Editing a minibinder against a NifB/NifX family protein

A surface rich in glycine and alanine gives a binder few large side chains to grip, and any polar group covered there loses the water that had been bonding to it. That was the problem posed by this site, a patch of helices and loops on a bacterial NifB/NifX family molybdenum-iron cluster-binding protein. All structures and binding changes described here were computed, not measured.

Target sequence: MTIASTFDKETGDVFQHFGRTETFRIYTVEDGKITDKHDVSAAETGGHAALAPFLKEHGVSALIAGGIGGGARAALSSYGIALYPGVSGNADKAAEALANGTLIYDENATCHHHDGEHSCHHHGEGDGCHHSC

Starting minibinder, 83 residues: SREEEVIAKFKEIMKIDLKSLSKEERKELLQRAIDFMENNGFGPEKLKNFPELVKAMIELFMFFEKNLDEKEEEIREIIYDWF

Co-folded model of the target and the binder:
Amino acid sequence: MTIASTFDKETGDVFQHFGRTETFRIYTVEDGKITDKHDVSAAETGGHAALAPFLKEHGVSALIAGGIGGGARAALSSYGIALYPGVSGNADKAAEALANGTLIYDENATCHHHDGEHSCHHHGEGDGCHHSC
Amino acid sequence: SREEEVIAKFKEIMKIDLKSLSKEERKELLQRAIDFMENNGFGPEKLKNFPELVKAMIELFMFFEKNLDEKEEEIREIIYDWF
């Protein structure tokens, strides 16, 4: 089984904004354990629109993410990739948790929340309260 | 169907030589394609129910991304905001 996470190269954490993710970490899972990991840059895919088909071509069956927009959800669903959104913290630990069935995630997490939130800082960065989105 | 009409429009757009257009014309073309899709009832929240349309939309976005200079364009931001 192959899973992926959005990946913040500076912190090692799940990156919180799917559409601006520059790196994915790809994990190979065998017998509920991570047996390999490697990083792929968004530039290798030819652009952000290519990410769902790229993940599918690599045999990715599940994606761990923080915030993610409705368009990306639809793209991942159309390529049969299960989405585990609303995840934060260390990406390798999140991948281990997914592999063993213990991952905590928020099915309703989306960058789209940020556009309607006046309690967040503002929309000046394109999506409101983003800071990870 | 409306889905087939949107897919056909996207395929027509992908026949255009984007390099013959200005940067502003390319941006307008992409925005009009997205607007056409949404005006036919296909907003982001409904797209998961229309996998063939989603695949056509992904092909359209890839077509625009392949014809951009890196990090030059409002087009890249439109695509990023969609995702």

At the start, the binder's fourth helix laid P51, V54, K55, I58 and M62 across target A49, A50, P53, A74, A75, S78 and Y79. From the same helix, E65 hydrogen-bonded to the backbone of target H48 and A49. Binder Y80 bonded to target H48, and the terminal F83 made a backbone hydrogen bond with target G69. Each variant was built on the working design, the best one so far, and compared with it. Edits always refer to the binder.

The P51T, K55I and I58F variant was predicted to engage the target less strongly than the starting design. The original fourth-helix residues had rested on target P53, A75, S78 and Y79, but the variant could not be placed reliably, so the damage could not be traced to any one edit.

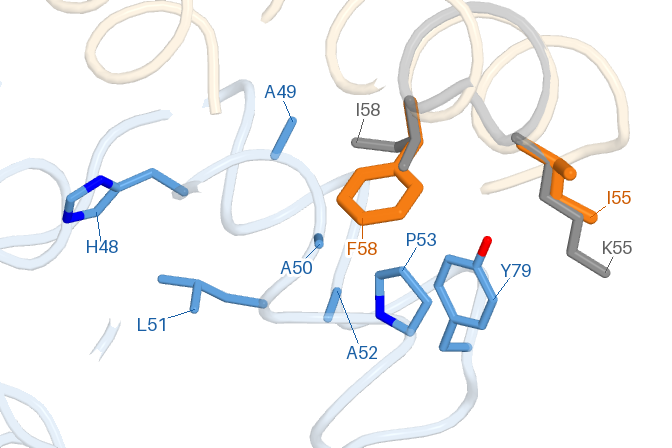
I58F and K55I laid onto the earlier pose near target P53 and Y79, with old side chains gray, new ones orange and target residues blue. Dashes in these pictures mark polar contacts in a single prediction; only those that persist from model to model count as bonds in the text.

With R26K introduced, the computed affinity rose. Neither side chain at this second-helix position touched the target steadily. Elsewhere, binder P51, K55 and I58 lost their packing on target S78, Y79 and A75, respectively. The contacts did not explain the gain, but R26K entered the working design.

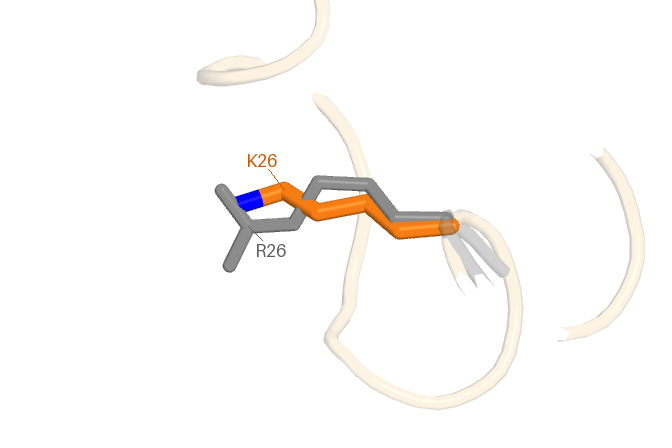
R26K, with the old binder laid onto the new pose and no target residue near enough to draw.

The modelled interaction of the P44Y, E65Q and K66F variant lost strength, and its pose was uncertain. P44, in the third helix, had lain against target G70, while K66 had no steady partner. Glutamine lacks the charge that suits glutamate to backbone NH groups, so the bonds to target H48 and A49 may have suffered, although that edit was not isolated.

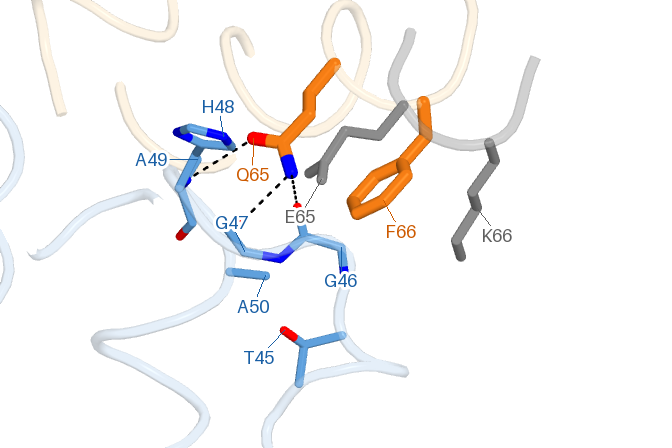
E65Q and K66F beside target G47, H48 and A49.

All told, the W82Q and F83L variant was predicted to bind much more strongly. At the end of the fifth helix, Q82 gave up tryptophan's packing on target G71, kept the backbone hydrogen bond there and added one to target A72. Binder L83 kept the bond to target G69, added one to G19, and packed on H48, A49 and A72. Binder M57 also reached target G71. Smaller side chains plausibly let the two backbones fit more closely. Both edits were carried forward.

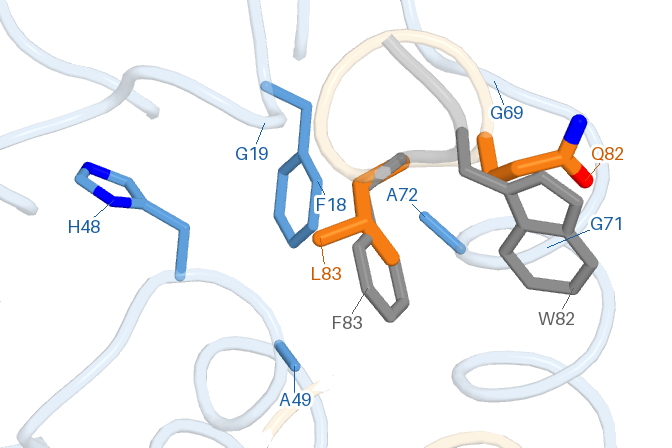
W82Q and F83L among target G19, H48, A49, G69, G71 and A72.

Introducing R32K, M62A and E77D brought a steep decline in predicted binding. M62 had packed on target A50, E77 in the fifth helix had only grazed target R20, and R32 in the second helix had no steady contact. With no dependable structure for the variant, the cause remained open.

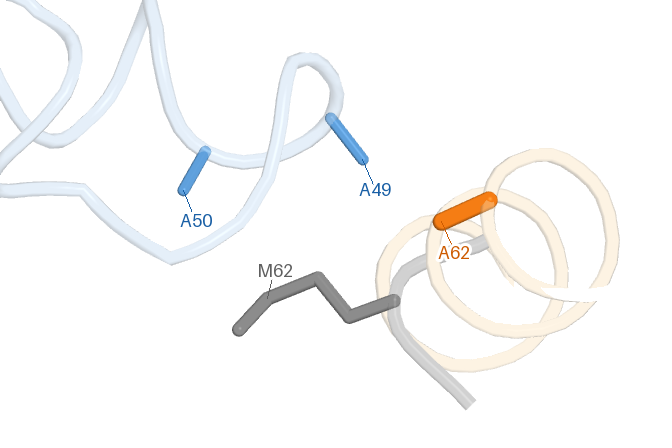
M62A laid onto the earlier pose beside target A49 and A50.

Computed binding after K23V, E72D and E77D was better than that of the working design. Binder positions 23, in the second helix, and 72, in a loop, made no steady contact before or after. D77, however, formed a salt bridge with target R20, and binder M62 regained packing on target A49. The shorter acid may have presented its charge better, though its contribution was not separated. All three edits were kept.

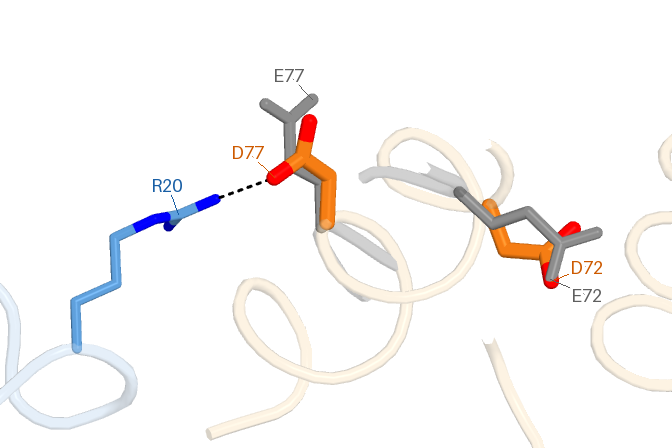
E77D and E72D with target R20, the old binder laid onto the new pose.

The K48W, E65K and L83Y variant engaged the target far less strongly in the model, and found no clear pose. Binder K48, in the third helix, had lain on target A74 and S77. Likely liabilities were the reversed charge facing the backbone of target H48 and A49, and the return of an aromatic ring to the binder's terminus.

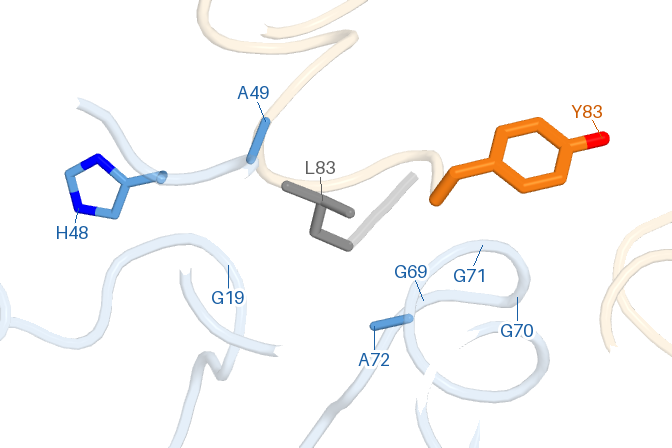
L83Y laid onto the earlier pose among target G19, H48, G69 and A72.

With P44N, E45S and I58Y introduced, predicted affinity fell sharply. Binder N44 still packed on target G70 and added a hydrogen bond to the backbone of target H131, while position 45 stayed out of contact. Where I58 had touched target P53, tyrosine also reached A49, A52 and A75. The added contacts did not explain the loss, though the larger ring may have crowded the interface.

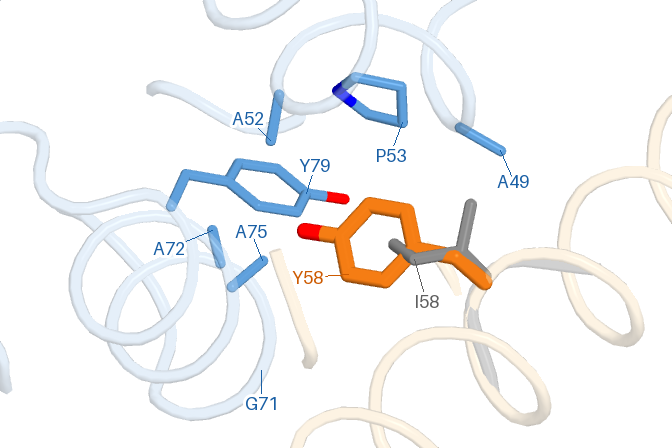
I58Y against target A49, A52, P53 and A75.

The computed interaction of the M62Y and E65N variant lost a great deal of strength, leaving no trustworthy pose. Flexible M62 had covered target A49 and A50, where a rigid ring might fit poorly. Asparagine, neutral and shorter than glutamate, might have failed to hold the backbone of target H48 and A49.

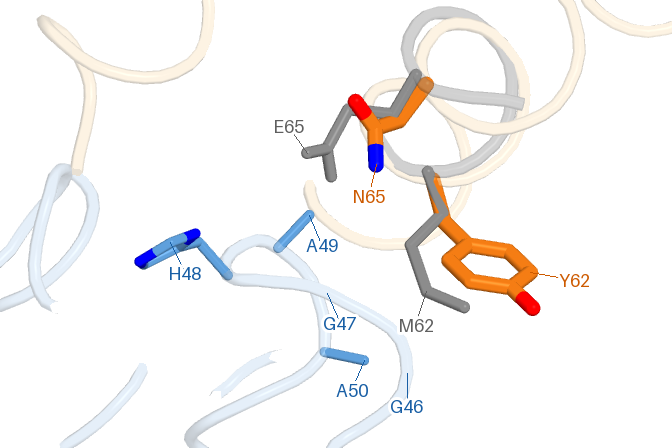
M62Y and E65N near target G47, H48, A49 and A50.

The E45K and E65N variant was predicted to bind much more weakly, and its placement was unresolved. Since E45, in the third helix, had no steady partner, suspicion fell on the loss of E65 and its hydrogen bonds. A longer-range effect of the charge reversal could not be excluded.

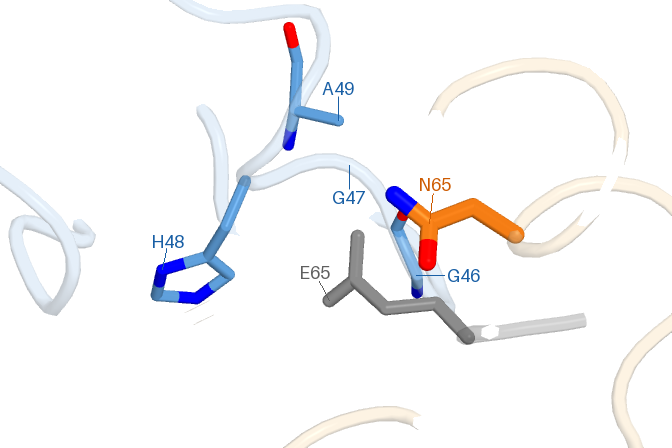
E65N beside target G46, G47, H48 and A49.

Introducing E65R alone produced a large decline in modelled binding, with no reliable pose. Here the responsibility lay with a single position. Glutamate had packed on target G47 and H48 while bonding to the backbone of H48 and A49. Backbone NH groups need an acceptor, and arginine, a bulky, positive donor, presumably could not serve them.

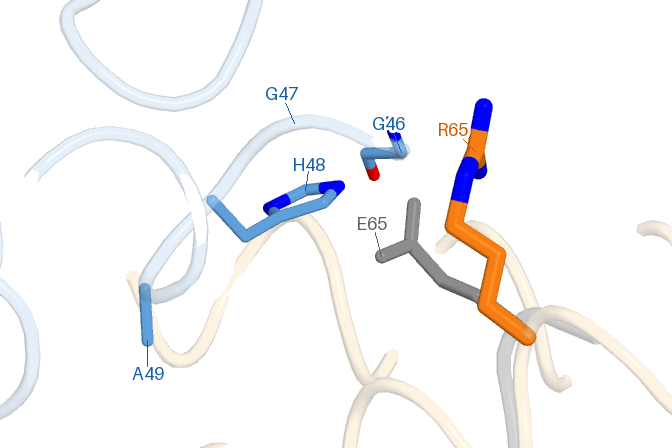
E65R beside target G46, G47, H48 and A49.

Predicted binding after D77W and L83R was far worse than that of the working design. No convincing complex emerged, but tryptophan could not have kept the salt bridge from D77 to target R20. Arginine also brought a long, charged side chain to where leucine had nestled against target H48, A49 and A72. Either could have been costly.

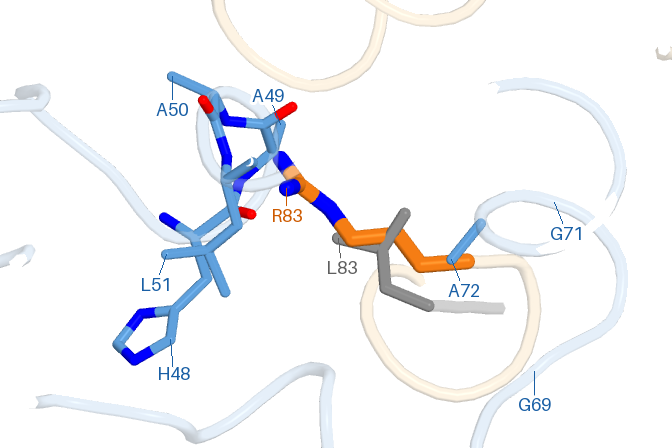
L83R laid onto the earlier pose among target H48, A49, G69 and A72.

The K55E and M62A variant was predicted to engage the target more strongly than the working design. K55 had by then no steady contact, whereas E55 hydrogen-bonded to target Y79, whose hydroxyl is a natural donor to a carboxylate. A62 only brushed target A49, giving up methionine's packing on A49 and A50, and binder L83 also lost its hold on A49. The new bond may have outweighed those losses. Both edits were kept, showing that M62A, earlier part of a losing set, was tolerable in different company.

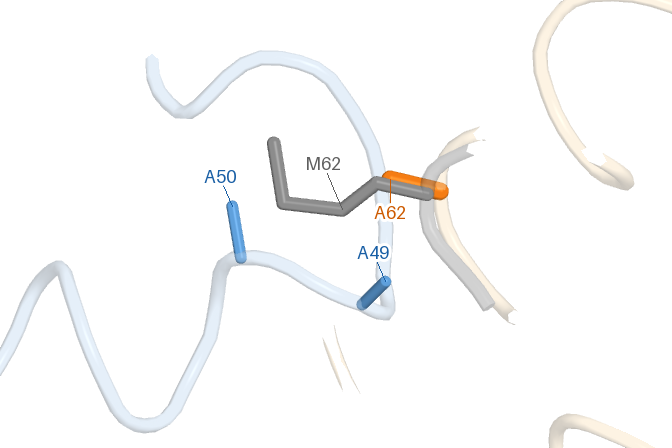
M62A beside target A49 and A50.

With E65V and Y80Q introduced, computed affinity dropped steeply, and the binder could not be positioned with confidence. Valine's side chain cannot make glutamate's hydrogen bonds to the target backbone. Glutamine, meanwhile, replaced a fifth-helix ring that had rested on target R20 and H48, so both edits were suspects.

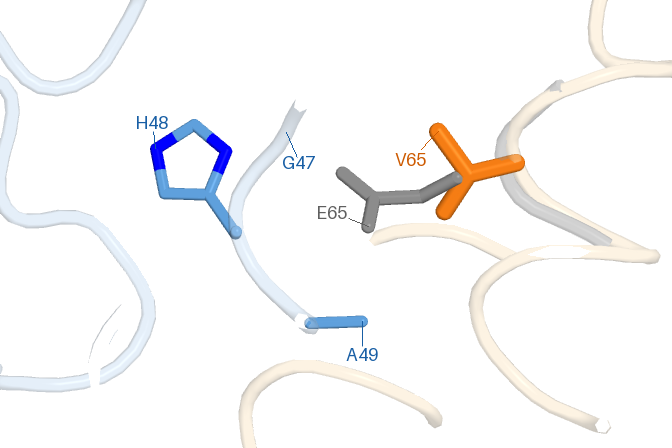
E65V laid onto the earlier pose beside target G47, H48 and A49.

The predicted interaction of the P44E, E55L and F61E variant weakened greatly, and its geometry was uncertain. The edits removed the proline on target G70 and the acceptor for target Y79. F61, in the fourth helix, had scarcely met target A49, but a charge there might have disturbed the binder's own packing.

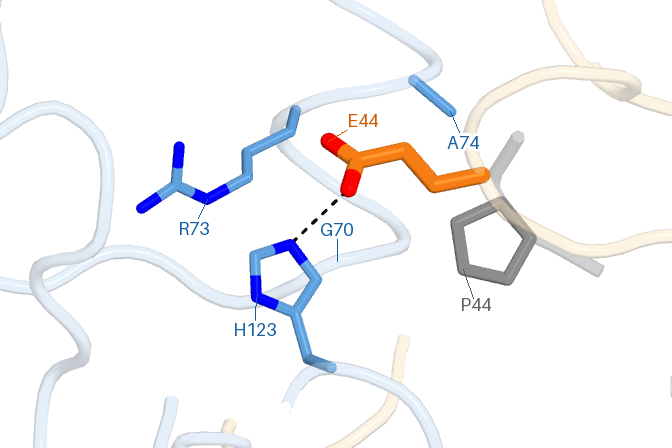
P44E near target G70, R73, A74 and H123.

Taken together, E65S, D81H and L83Y gave a variant expected to bind much more weakly. It had no well-defined pose. Serine was probably too short to stand in for E65, histidine removed the fifth-helix acid that had formed a salt bridge with target R20, and tyrosine again enlarged the terminus. Their effects could not be separated.

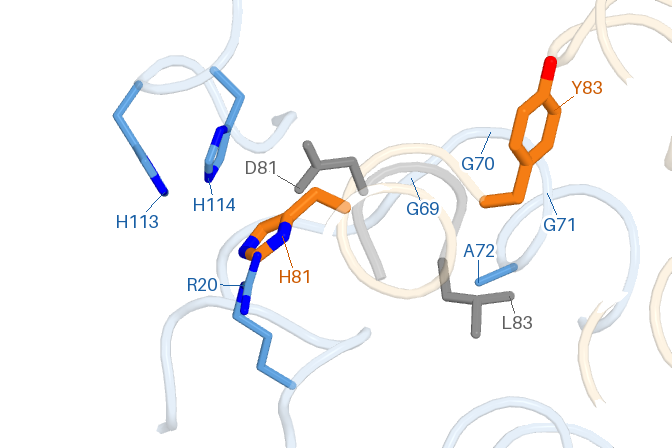
L83Y and D81H laid onto the earlier pose near target R20, G69, G71 and A72.

Introducing K48H and F61Q led to a large decline in computed binding, without a dependable pose. Histidine may not have reproduced the lysine's packing on target A74 and S77. As before, a polar replacement for F61 accompanied a heavy loss despite that residue's faint target contact, hinting at a structural role within the binder.

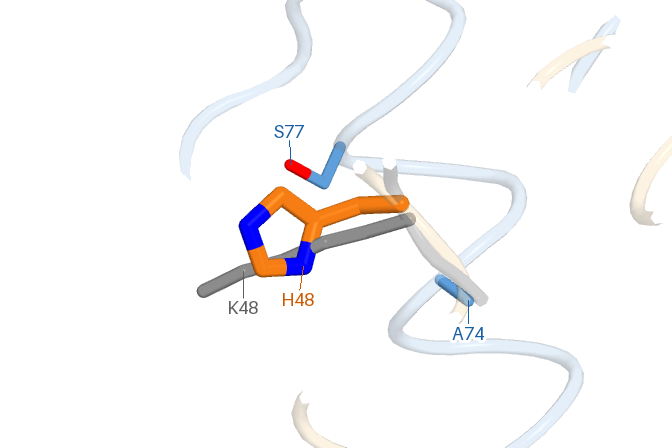
Binder edit K48H beside target A74 and S77.

Modelled binding after L47F, E55A and Y80L was far worse than that of the working design. F47, in the third helix, packed on target A74 as leucine had, and L80 kept contact with target R20 and H48 while adding G19. Binder V54 also gained packing on target S78. However, A55 could not bond to target Y79, and binder D81 lost its salt bridge to target R20. The extra packing apparently did not repay those polar losses.

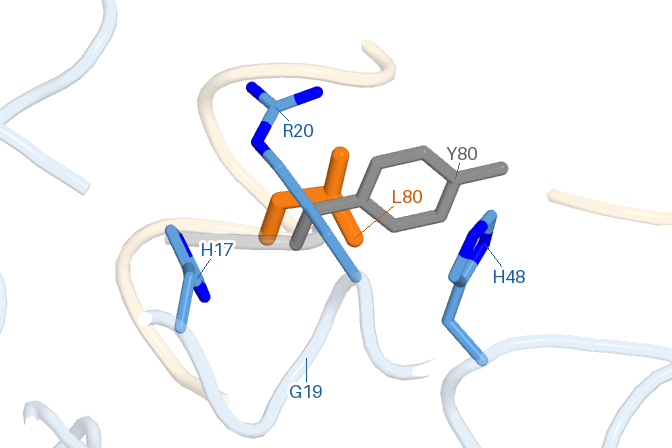
Y80L among target H17, G19, R20 and H48.

The R2P and K48A variant was predicted to engage the target about as strongly as the working design, and was not adopted. Position 2, in the first helix, had no steady contact either way. Binder A48 kept the packing on target A74 but lost S77, suggesting that the lysine's reach mattered little, and that the earlier losses involving this position arose from ring-shaped replacements or accompanying edits.

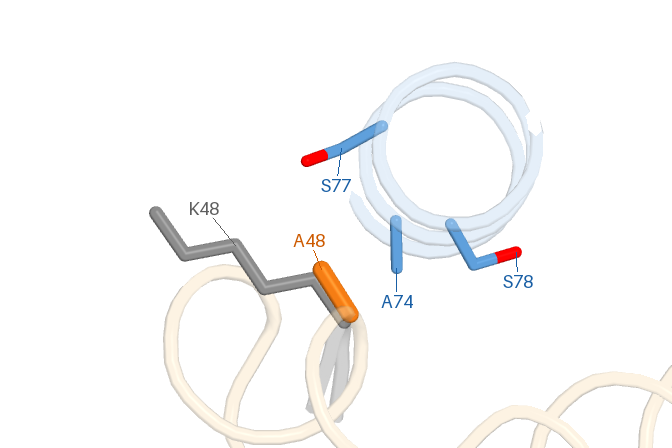
Binder edit K48A beside target A74, S77 and S78.

The best design overall carried K23V, R26K, K55E, M62A, E72D, E77D, W82Q and F83L, and was predicted to bind far better than the start, with a confidently modelled interface.

Final sequence: SREEEVIAKFKEIMKIDLKSLSVEEKKELLQRAIDFMENNGFGPEKLKNFPELVEAMIELFAFFEKNLDEKDEEIRDIIYDQL

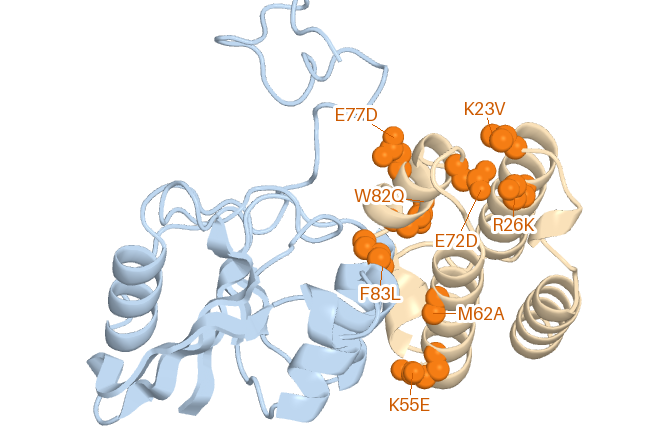
The final complex, with the target pale blue, the binder pale orange and side chains that differ from the start as orange spheres.

The predictions favored a binder that satisfies this target's exposed backbone. The clearest preference was for glutamate at binder position 65, facing the backbone of target H48 and A49: every variant replacing it lost ground, although only E65R was tested alone. The pair Q82 and L83 was favored over large aromatics, with their backbone bonded to target G19, G69, G71 and A72. Around these anchors, the predictions favored acids at binder 77 and 81 for target R20, and glutamate at 55 for target Y79, all on evidence from combined edits.

Binder P44, L47, V54, M57, I58 and Y80 supplied packing, while alanine was tolerated at 48 and, in one combination, at 62. The changes to avoid, by these predictions, were removing the interface acids, placing a ring or a positive charge at 83, and probably making 61 polar or putting aromatics at 58. Touching more of the target did not by itself improve predicted binding.